Interviewer: The target is the Mor transcription activator domain-containing protein from Bilophila: MSEWVSRPDLEELIGREATEQLCEALGGVPFYVPIKPKPDIELAKIVGFGRACALCEAFGGAYITVPLGNRPEPYKVRIMRLIDEGKAPPQIARELGTTERYVRTILSRYQRKPRQLTFF

The starting nanobody, numbered sequentially, is: QVQLVESGGGLVQPGGSLRLSCAASGSTSFIIRMGWYRQAPGEQRESVASMLGRSKPSYADSVKGRFTISRDNAKNTVALQMNSLKPEDTAVYYCHAIQSNRYGEDHYWGQGTQVTVSS

Backbone model:
Amino acid sequence: MSEWVSRPDLEELIGREATEQLCEALGGVPFYVPIKPKPDIELAKIVGFGRACALCEAFGGAYITVPLGNRPEPYKVRIMRLIDEGKAPPQIARELGTTERYVRTILSRYQRKPRQLTFF
Amino acid sequence: QVQLVESGGGLVQPGGSLRLSCAASGSTSFIIRMGWYRQAPGEQRESVASMLGRSKPSYADSVKGRFTISRDNAKNTVALQMNSLKPEDTAVYYCHAIQSNRYGEDHYWGQGTQVTVSS
């Protein structure tokens, strides 16, 4: 069974740096996560044996596809992540090389009633 | 379950160029690395170049700057452009592939293609 595994899910499982290494190496290429971790397989060489063990616990015996590496995420994903980090729209615009107006438009378009907004 | 077929070998003068190609057929899903090894008479087989995934190449020091590996993901083929060839490059060149599975990895080898660099 093929599973698409999101970048946030990978980062929770093996951390940001290892996720980047995995996506750079095997992004877009379906590959098996073996039932039992082995130190001499490509997966272990890419992320290290400990993180390969974590992947095997999560996905062992399945094949998965991970996101492409070094590919810019859509602006909406990057904006939402930076908001979650506590950054303000002007700062987000500077970091992404876009305008504050665009950032605020994206936040308005894709904001719903977040849980921190009180139901009245 | 994967068959690898090389082509493009031959005789070439020093300083010349050749382009090797390797096509994978059969059950080719989950191939995570394709590349080239070579073996001269009386020597051990050595890695030359390989492509991890879609776009991450690596090269032996002896061929860096002269050889370029490329992969056509749609056709499951890998090619090796060999420029500035030297007599020391004379060898049988083998295509190699690593395919992942539930238990680890399987390795596949082609039959080999002769490259001879001689005056």
């Amino acid at each position: 069974m093929s599973e698409w595994v999101s970048r946030p899910d990978l980062e929770e499982l093996i951390g940001r740096e290892a996720t980047e290494q995995l996506c750079e190496a095997l992004g877009g290429v379906p590959f098996y996560v073996p039932i039992k971790p082995k130190p001499d397989i490509e997966l272990a060489k890419i992320v290290g044996f400990g993180r390969a063990c974590a992947l095997c616990e999560a996905f062992g015996g399945a094949y998965i596809t991970v996101p492409l590496g070094n590919r810019p995420e859509p602006y909406k994903v990057r904006i939402m992540r930076l908001i979650d980090e506590g950054k303000a729209p002007p700062q987000i615009a500077r970091e992404l090389g876009t305008t504050e107006r665009y950032v605020r438009t994206i936040l308005s378009r894709y904001q719903r009633k977040p849980r921190q907004l009180t139901f009245f | 379950q994967v068959q690898l077929v090389e082509s493009g070998g031959g005789l070439v003068q020093p300083g010349g160029s050749l382009r090797l190609s390797c096509a994978a057929s059969g059950s080719t899903s989950f191939i995570i690395r394709m590349g080239w090894y070579r073996q001269a008479p009386g020597e051990q087989r050595e890695s030359v170049a390989s492509m991890l995934g879609r776009s991450k190449p690596s090269y032996a020091d002896s061929v860096k700057g002269r050889f370029t590996i490329s992969r056509d993901n749609a056709k499951n083929t890998v090619a090796l452009q060999m420029n500035s060839l030297k007599p020391e490059d004379t060898a049988v060149y083998y295509c190699h592939a690593i395919q992942s599975n539930r238990y680890g990895e399987d390795h596949y080898w082609g039959q080999g293609t002769q490259v001879t660099v001689s005056s």

Designer: All structures and binding effects here come from prediction, not laboratory measurement.

Interviewer: In the binder's CDR3 loop, N101 only grazes target Y32 and P34. Is N101W likely to strengthen binding?

Designer: No, it probably weakens it greatly. The model finds no reliable binding arrangement. Despite asparagine's light contact, there may be no room for tryptophan.

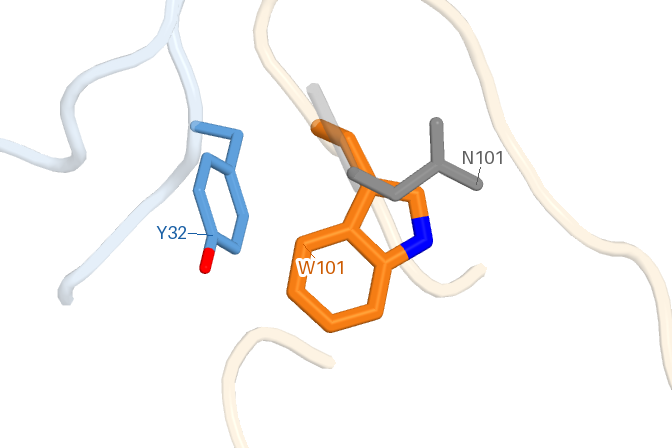
N101W on the earlier pose near target Y32, with the old side chain gray, the new one orange and the target blue. In every panel, a dashed line is a polar contact in that particular model; some don't hold up in repeat predictions, and the text doesn't count them.

Interviewer: Binder S100, also in CDR3, rests against target Y32 and hydrogen-bonds to its backbone. How does binding shift, if at all, with S100L?

Designer: The prediction shifts sharply downward, leaving the complex uncertain. Leucine is bulkier and its side chain cannot hydrogen-bond, both plausible handicaps beside the target's backbone.

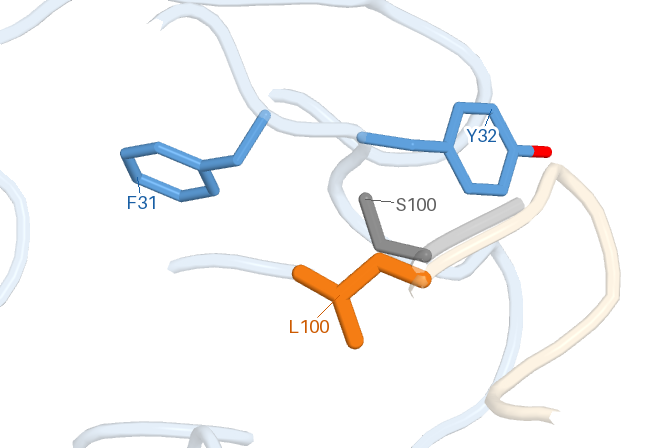
S100L beside target F31 and Y32.

Interviewer: Evaluate S100N, at that same contact with target Y32: better binder, worse binder, or equivalent?

Designer: Worse, as modelled. Asparagine keeps the contact and hydrogen bond, but binder I32 loses target L26, and binder Y103 loses its backbone bond to target K38. The extra size may nudge the binder out of place.

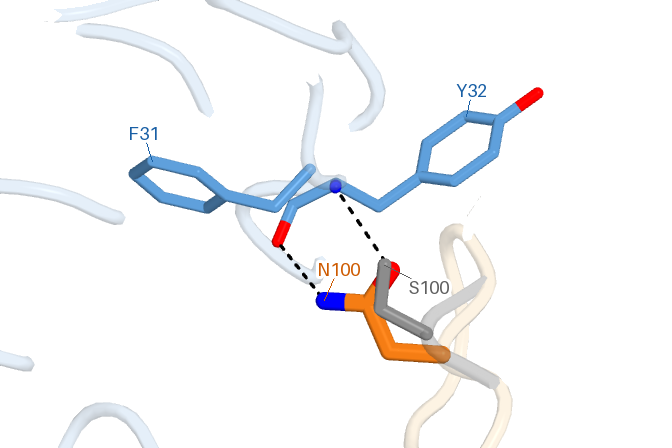
S100N beside target F31 and Y32.

Interviewer: Binder F30, in CDR1, lies against target P30, Y32 and Y63. Is F30Y likely to strengthen binding?

Designer: No, probably neutral, so F30 stays. Tyrosine touches the same residues, suggesting that the ring does the work and the hydroxyl adds little.

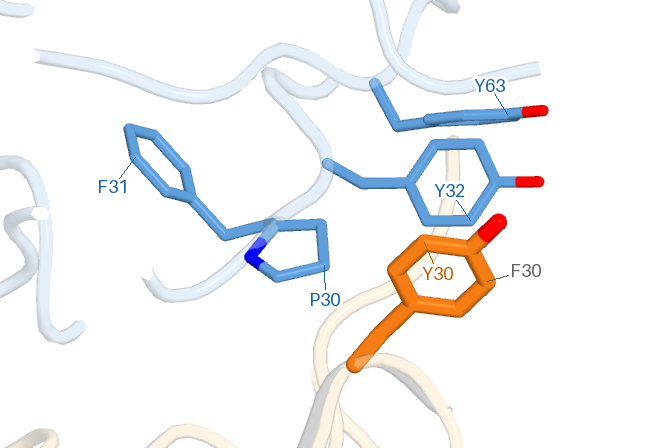
F30Y with target P30, F31, Y32 and Y63.

Interviewer: Binder I32, in CDR1, contacts target L26 and E42. What shift, if any, comes with I32R?

Designer: A large predicted drop, with no dependable placement. Arginine could in principle pair with E42, but a long, charged chain probably suits the greasy surface of L26 poorly.

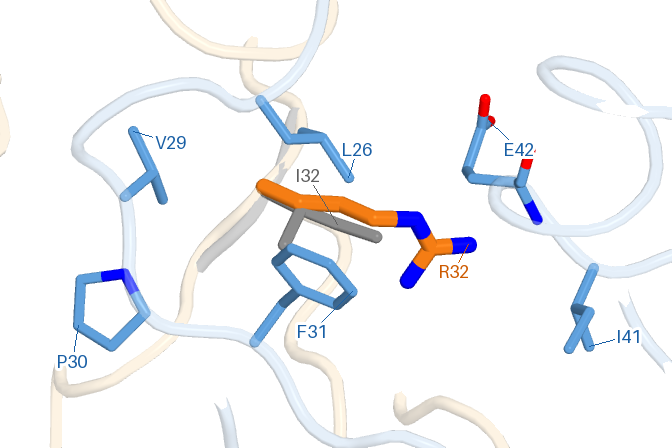
I32R on the earlier pose, near target L26, F31 and E42.

Interviewer: And I32T, against the same target L26 and E42: better, worse or equivalent?

Designer: Far worse in the prediction, again without a settled complex. Threonine branches like isoleucine but is smaller and polar, so shape and hydrophobicity may both matter.

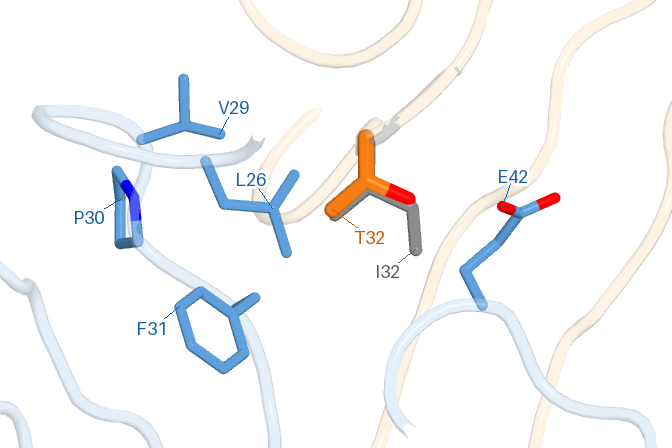
I32T on the earlier pose, near target L26, F31 and E42.

Interviewer: Binder I98, in CDR3, leans on target E42. Is I98N likely to help binding?

Designer: No, it probably hurts badly, and the docking becomes unreliable. Isoleucine may cover the glutamate's nonpolar stem or support its own loop in a way asparagine cannot.

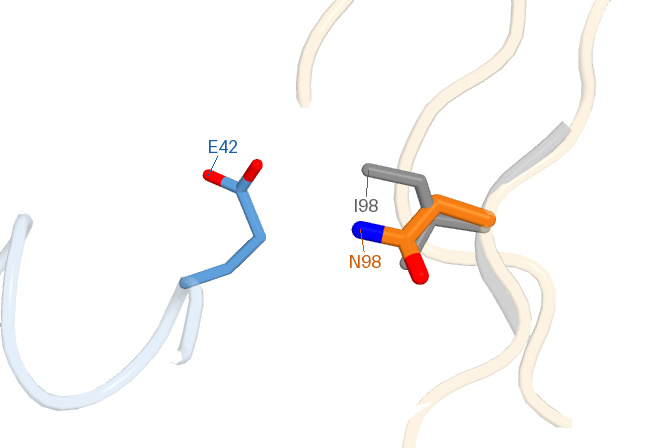
I98N on the earlier pose, beside target E42.

Interviewer: In CDR3, binder R102 touches target Y32, I35 and G61, bonding backbone to backbone with I35 and hydrogen-bonding to G61's backbone. How does R102M shift binding?

Designer: Steeply downward, the model predicts, with no trustworthy pose. Methionine offers a long chain but lacks arginine's charged, hydrogen-bonding tip, which may help anchor the loop.

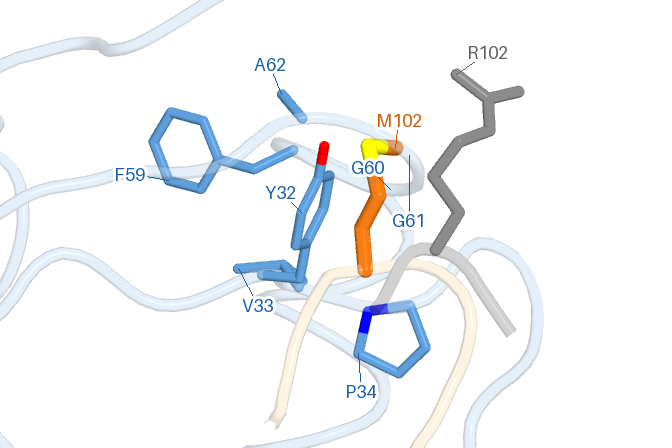
R102M on the earlier pose, near target Y32, P34 and G61.

Interviewer: Binder E105, in CDR3, contacts target I41 and E42 and hydrogen-bonds to E42's backbone. How would you rate E105K?

Designer: As a much worse predicted binder, which the model cannot place with confidence. A positive charge near E42 looks attractive, but glutamate probably accepts a backbone hydrogen bond, and lysine's tip can only donate.

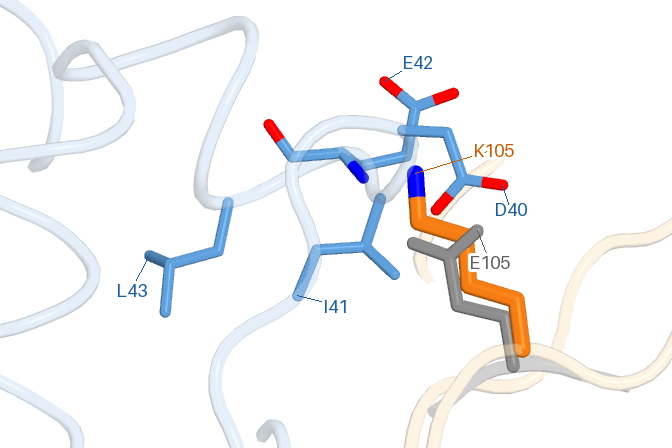
E105K on the earlier pose, near target D40, I41 and E42.

Interviewer: Binder R33, in CDR1, forms a salt bridge with target E42. Is R33K likely to strengthen binding?

Designer: Yes, likely, and this mutant becomes the best design so far. Lysine keeps the bridge and also settles against E42, while binder E105 stops pressing on that residue. Arginine's broad tip may have been an awkward fit.

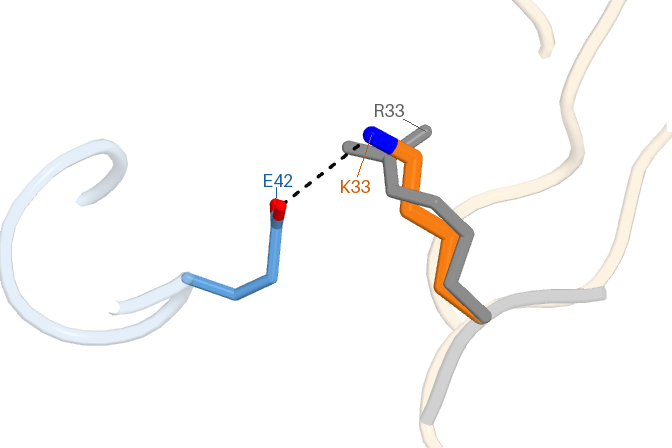
R33K beside target E42.

Interviewer: With K33 carried forward, binder I32 still meets target L26 and E42. Does I32A shift binding?

Designer: It shifts far downward in the prediction, and no clear pose emerges. Alanine is nonpolar but probably leaves a gap. Together with arginine and threonine, it suggests a need for isoleucine's hydrophobic bulk.

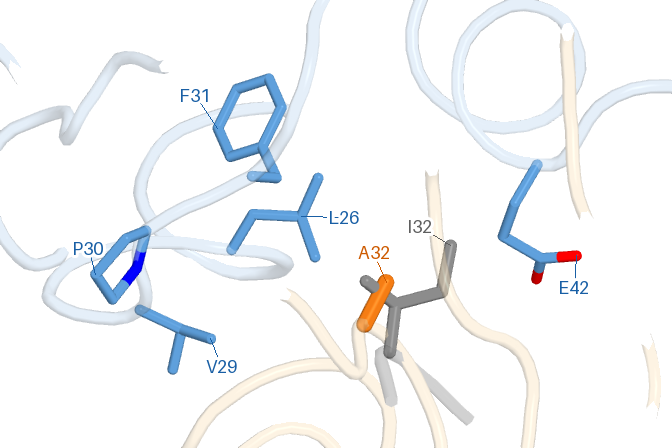
I32A near target L26, F31 and E42.

Interviewer: Binder G104, in CDR3, just brushes target P34, K38 and I41. Evaluate G104K against the best design so far.

Designer: A much worse binder is expected, with its placement in doubt. Lysine may crowd the site, repel K38 or hinder a bend that glycine allows.

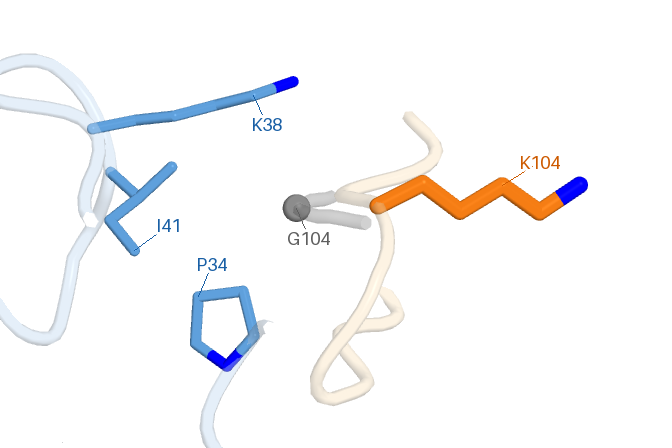
G104K on the earlier pose, near target P34, K38 and I41.

Interviewer: Back to binder N101, lightly touching target Y32 and P34. Is N101G likely to improve binding?

Designer: No, it probably weakens it. Those faint contacts persist, but binder R102 no longer rests against target I35. Glycine's flexibility may loosen the loop.

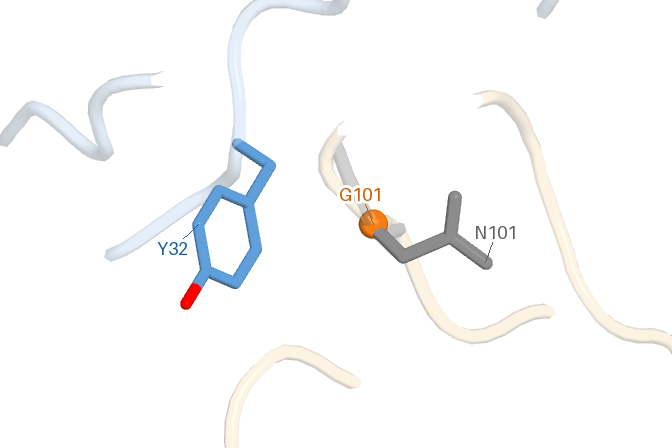
N101G near target Y32.

Interviewer: Binder E105 now touches target I41 and bonds to E42's backbone, close to E42's own negative charge. Which way does binding move with E105R, if at all?

Designer: Strongly downward, as computed, and the arrangement is uncertain. As with lysine, removing the like charge apparently cannot make up for losing a hydrogen-bond acceptor.

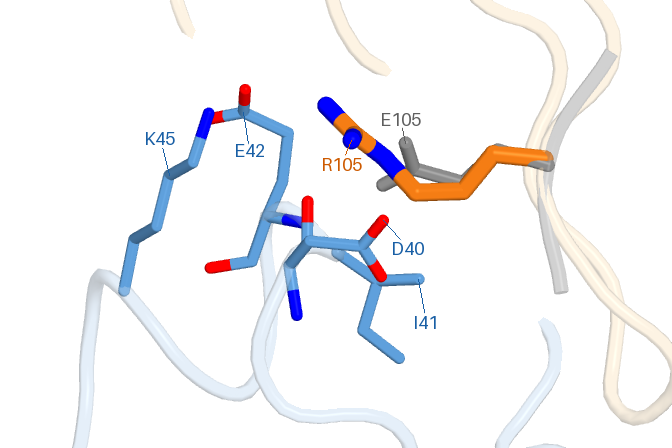
E105R on the earlier pose, near target I41, E42 and K45.

Interviewer: Evaluate N101Y, where the binder's asparagine skims target Y32 and P34.

Designer: Far worse, by prediction, with no convincing complex. Both large rings and glycine score below asparagine here, so its modest size and polarity may help shape the loop.

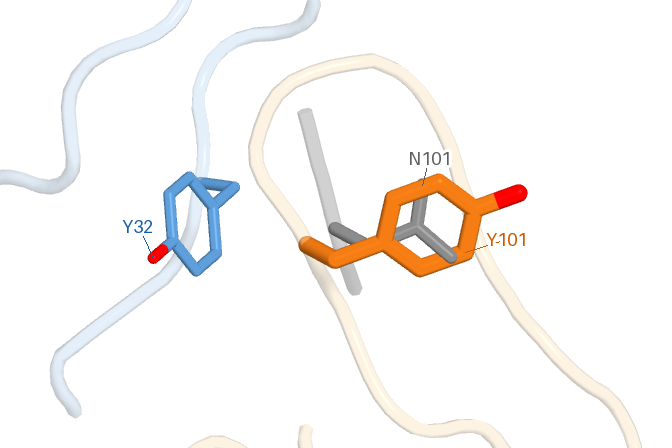
N101Y on the earlier pose, near target Y32.

Interviewer: Binder Y103, in CDR3, lies on target I35, and its backbone hydrogen-bonds to target K38. Is Y103S likely to strengthen binding?

Designer: No, it probably weakens it severely. Serine makes no lasting target contact. Binder F30 and S100 also stop resting on target Y32, and binder R102 loses its backbone bond to I35. The ring seems to steady contacts well beyond its own.

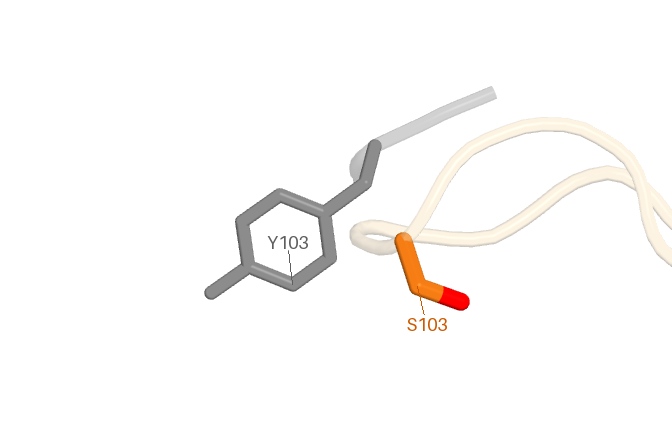
Y103S, with the old binder laid onto the new pose and no target residue close enough to draw.

Interviewer: Binder S100 still touches target Y32 and bonds to its backbone. How does binding respond to S100K?

Designer: The prediction falls a long way, without a credible pose. Leucine, asparagine and lysine are all larger than serine and all fare worse, which points to tight space.

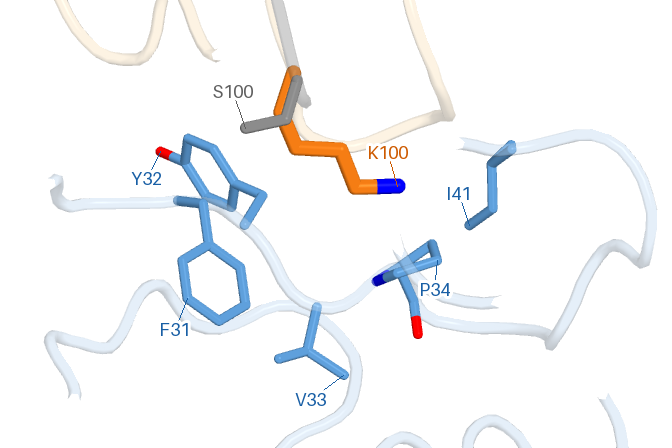
S100K on the earlier pose, near target F31, Y32 and P34.

Interviewer: Binder K33 lies against target E42 and forms a salt bridge with it. Is K33Y better, worse or equivalent?

Designer: A better predicted binder, and now the best design so far, although tyrosine holds no steady target contact. Binder R54, in CDR2, gains a backbone-to-backbone hydrogen bond with target A25, while binder L52 and K56 lose touch with A25. Binder E105 rests against E42 again. The salt bridge appears dispensable, and the gain may come from the binder reseating, though the contacts don't fully explain it.

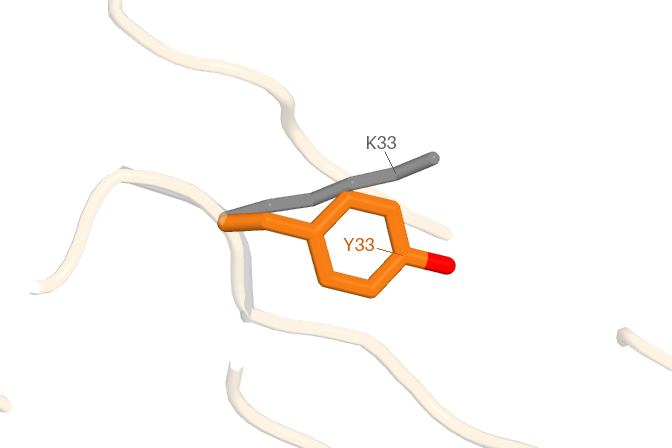
K33Y, with the old binder laid onto the new pose and no target residue close enough to draw.

Interviewer: With Y33 in place, binder F30 contacts target P30, F31, Y32 and Y63. Is F30W likely to strengthen binding?

Designer: No, it probably weakens it greatly. Tryptophan keeps P30, Y32 and Y63 but loses F31. That seems little for such a drop, but since tyrosine is tolerated, the double ring may be too big.

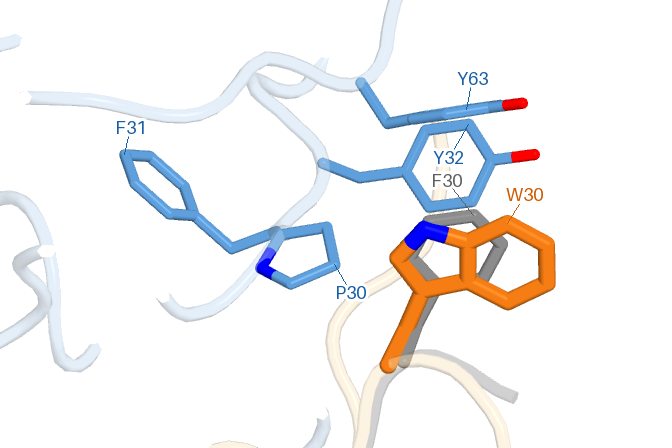
F30W with target P30, F31, Y32 and Y63.

Interviewer: Which design is best overall?

Designer: The K33Y mutant, which differs from the start only by R33Y. It is predicted to bind better than the start, with moderate confidence in its interface: QVQLVESGGGLVQPGGSLRLSCAASGSTSFIIYMGWYRQAPGEQRESVASMLGRSKPSYADSVKGRFTISRDNAKNTVALQMNSLKPEDTAVYYCHAIQSNRYGEDHYWGQGTQVTVSS

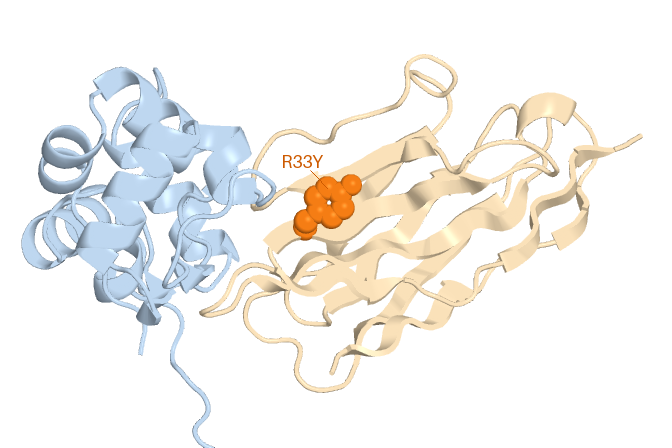
The final complex, with the target pale blue, the binder pale orange and the changed side chain as orange spheres.

Interviewer: What does this target want from a binder?

Designer: The predictions favor a CDR3 that hydrogen-bonds to the target's backbone, using a small serine at 100 against target Y32, arginine at 102 by I35 and G61, tyrosine at 103 by I35 and K38, and glutamate at 105 by E42. Binder N101 and G104 are best retained despite their faint contacts.

They also favor a single aromatic ring at binder position 30 against the target's P30 and neighboring aromatics, and isoleucines at 32 and 98 beside target E42. Binder L52 and R54 add contacts around target L26 and A25, though neither is varied here. At binder position 33, tyrosine is preferred to either positive residue.

They argue against added bulk at 30, 100, 101 or 104, against shrinking 32 or 103, and against placing positive charges at 32 or 105 just because the target's E42 is close.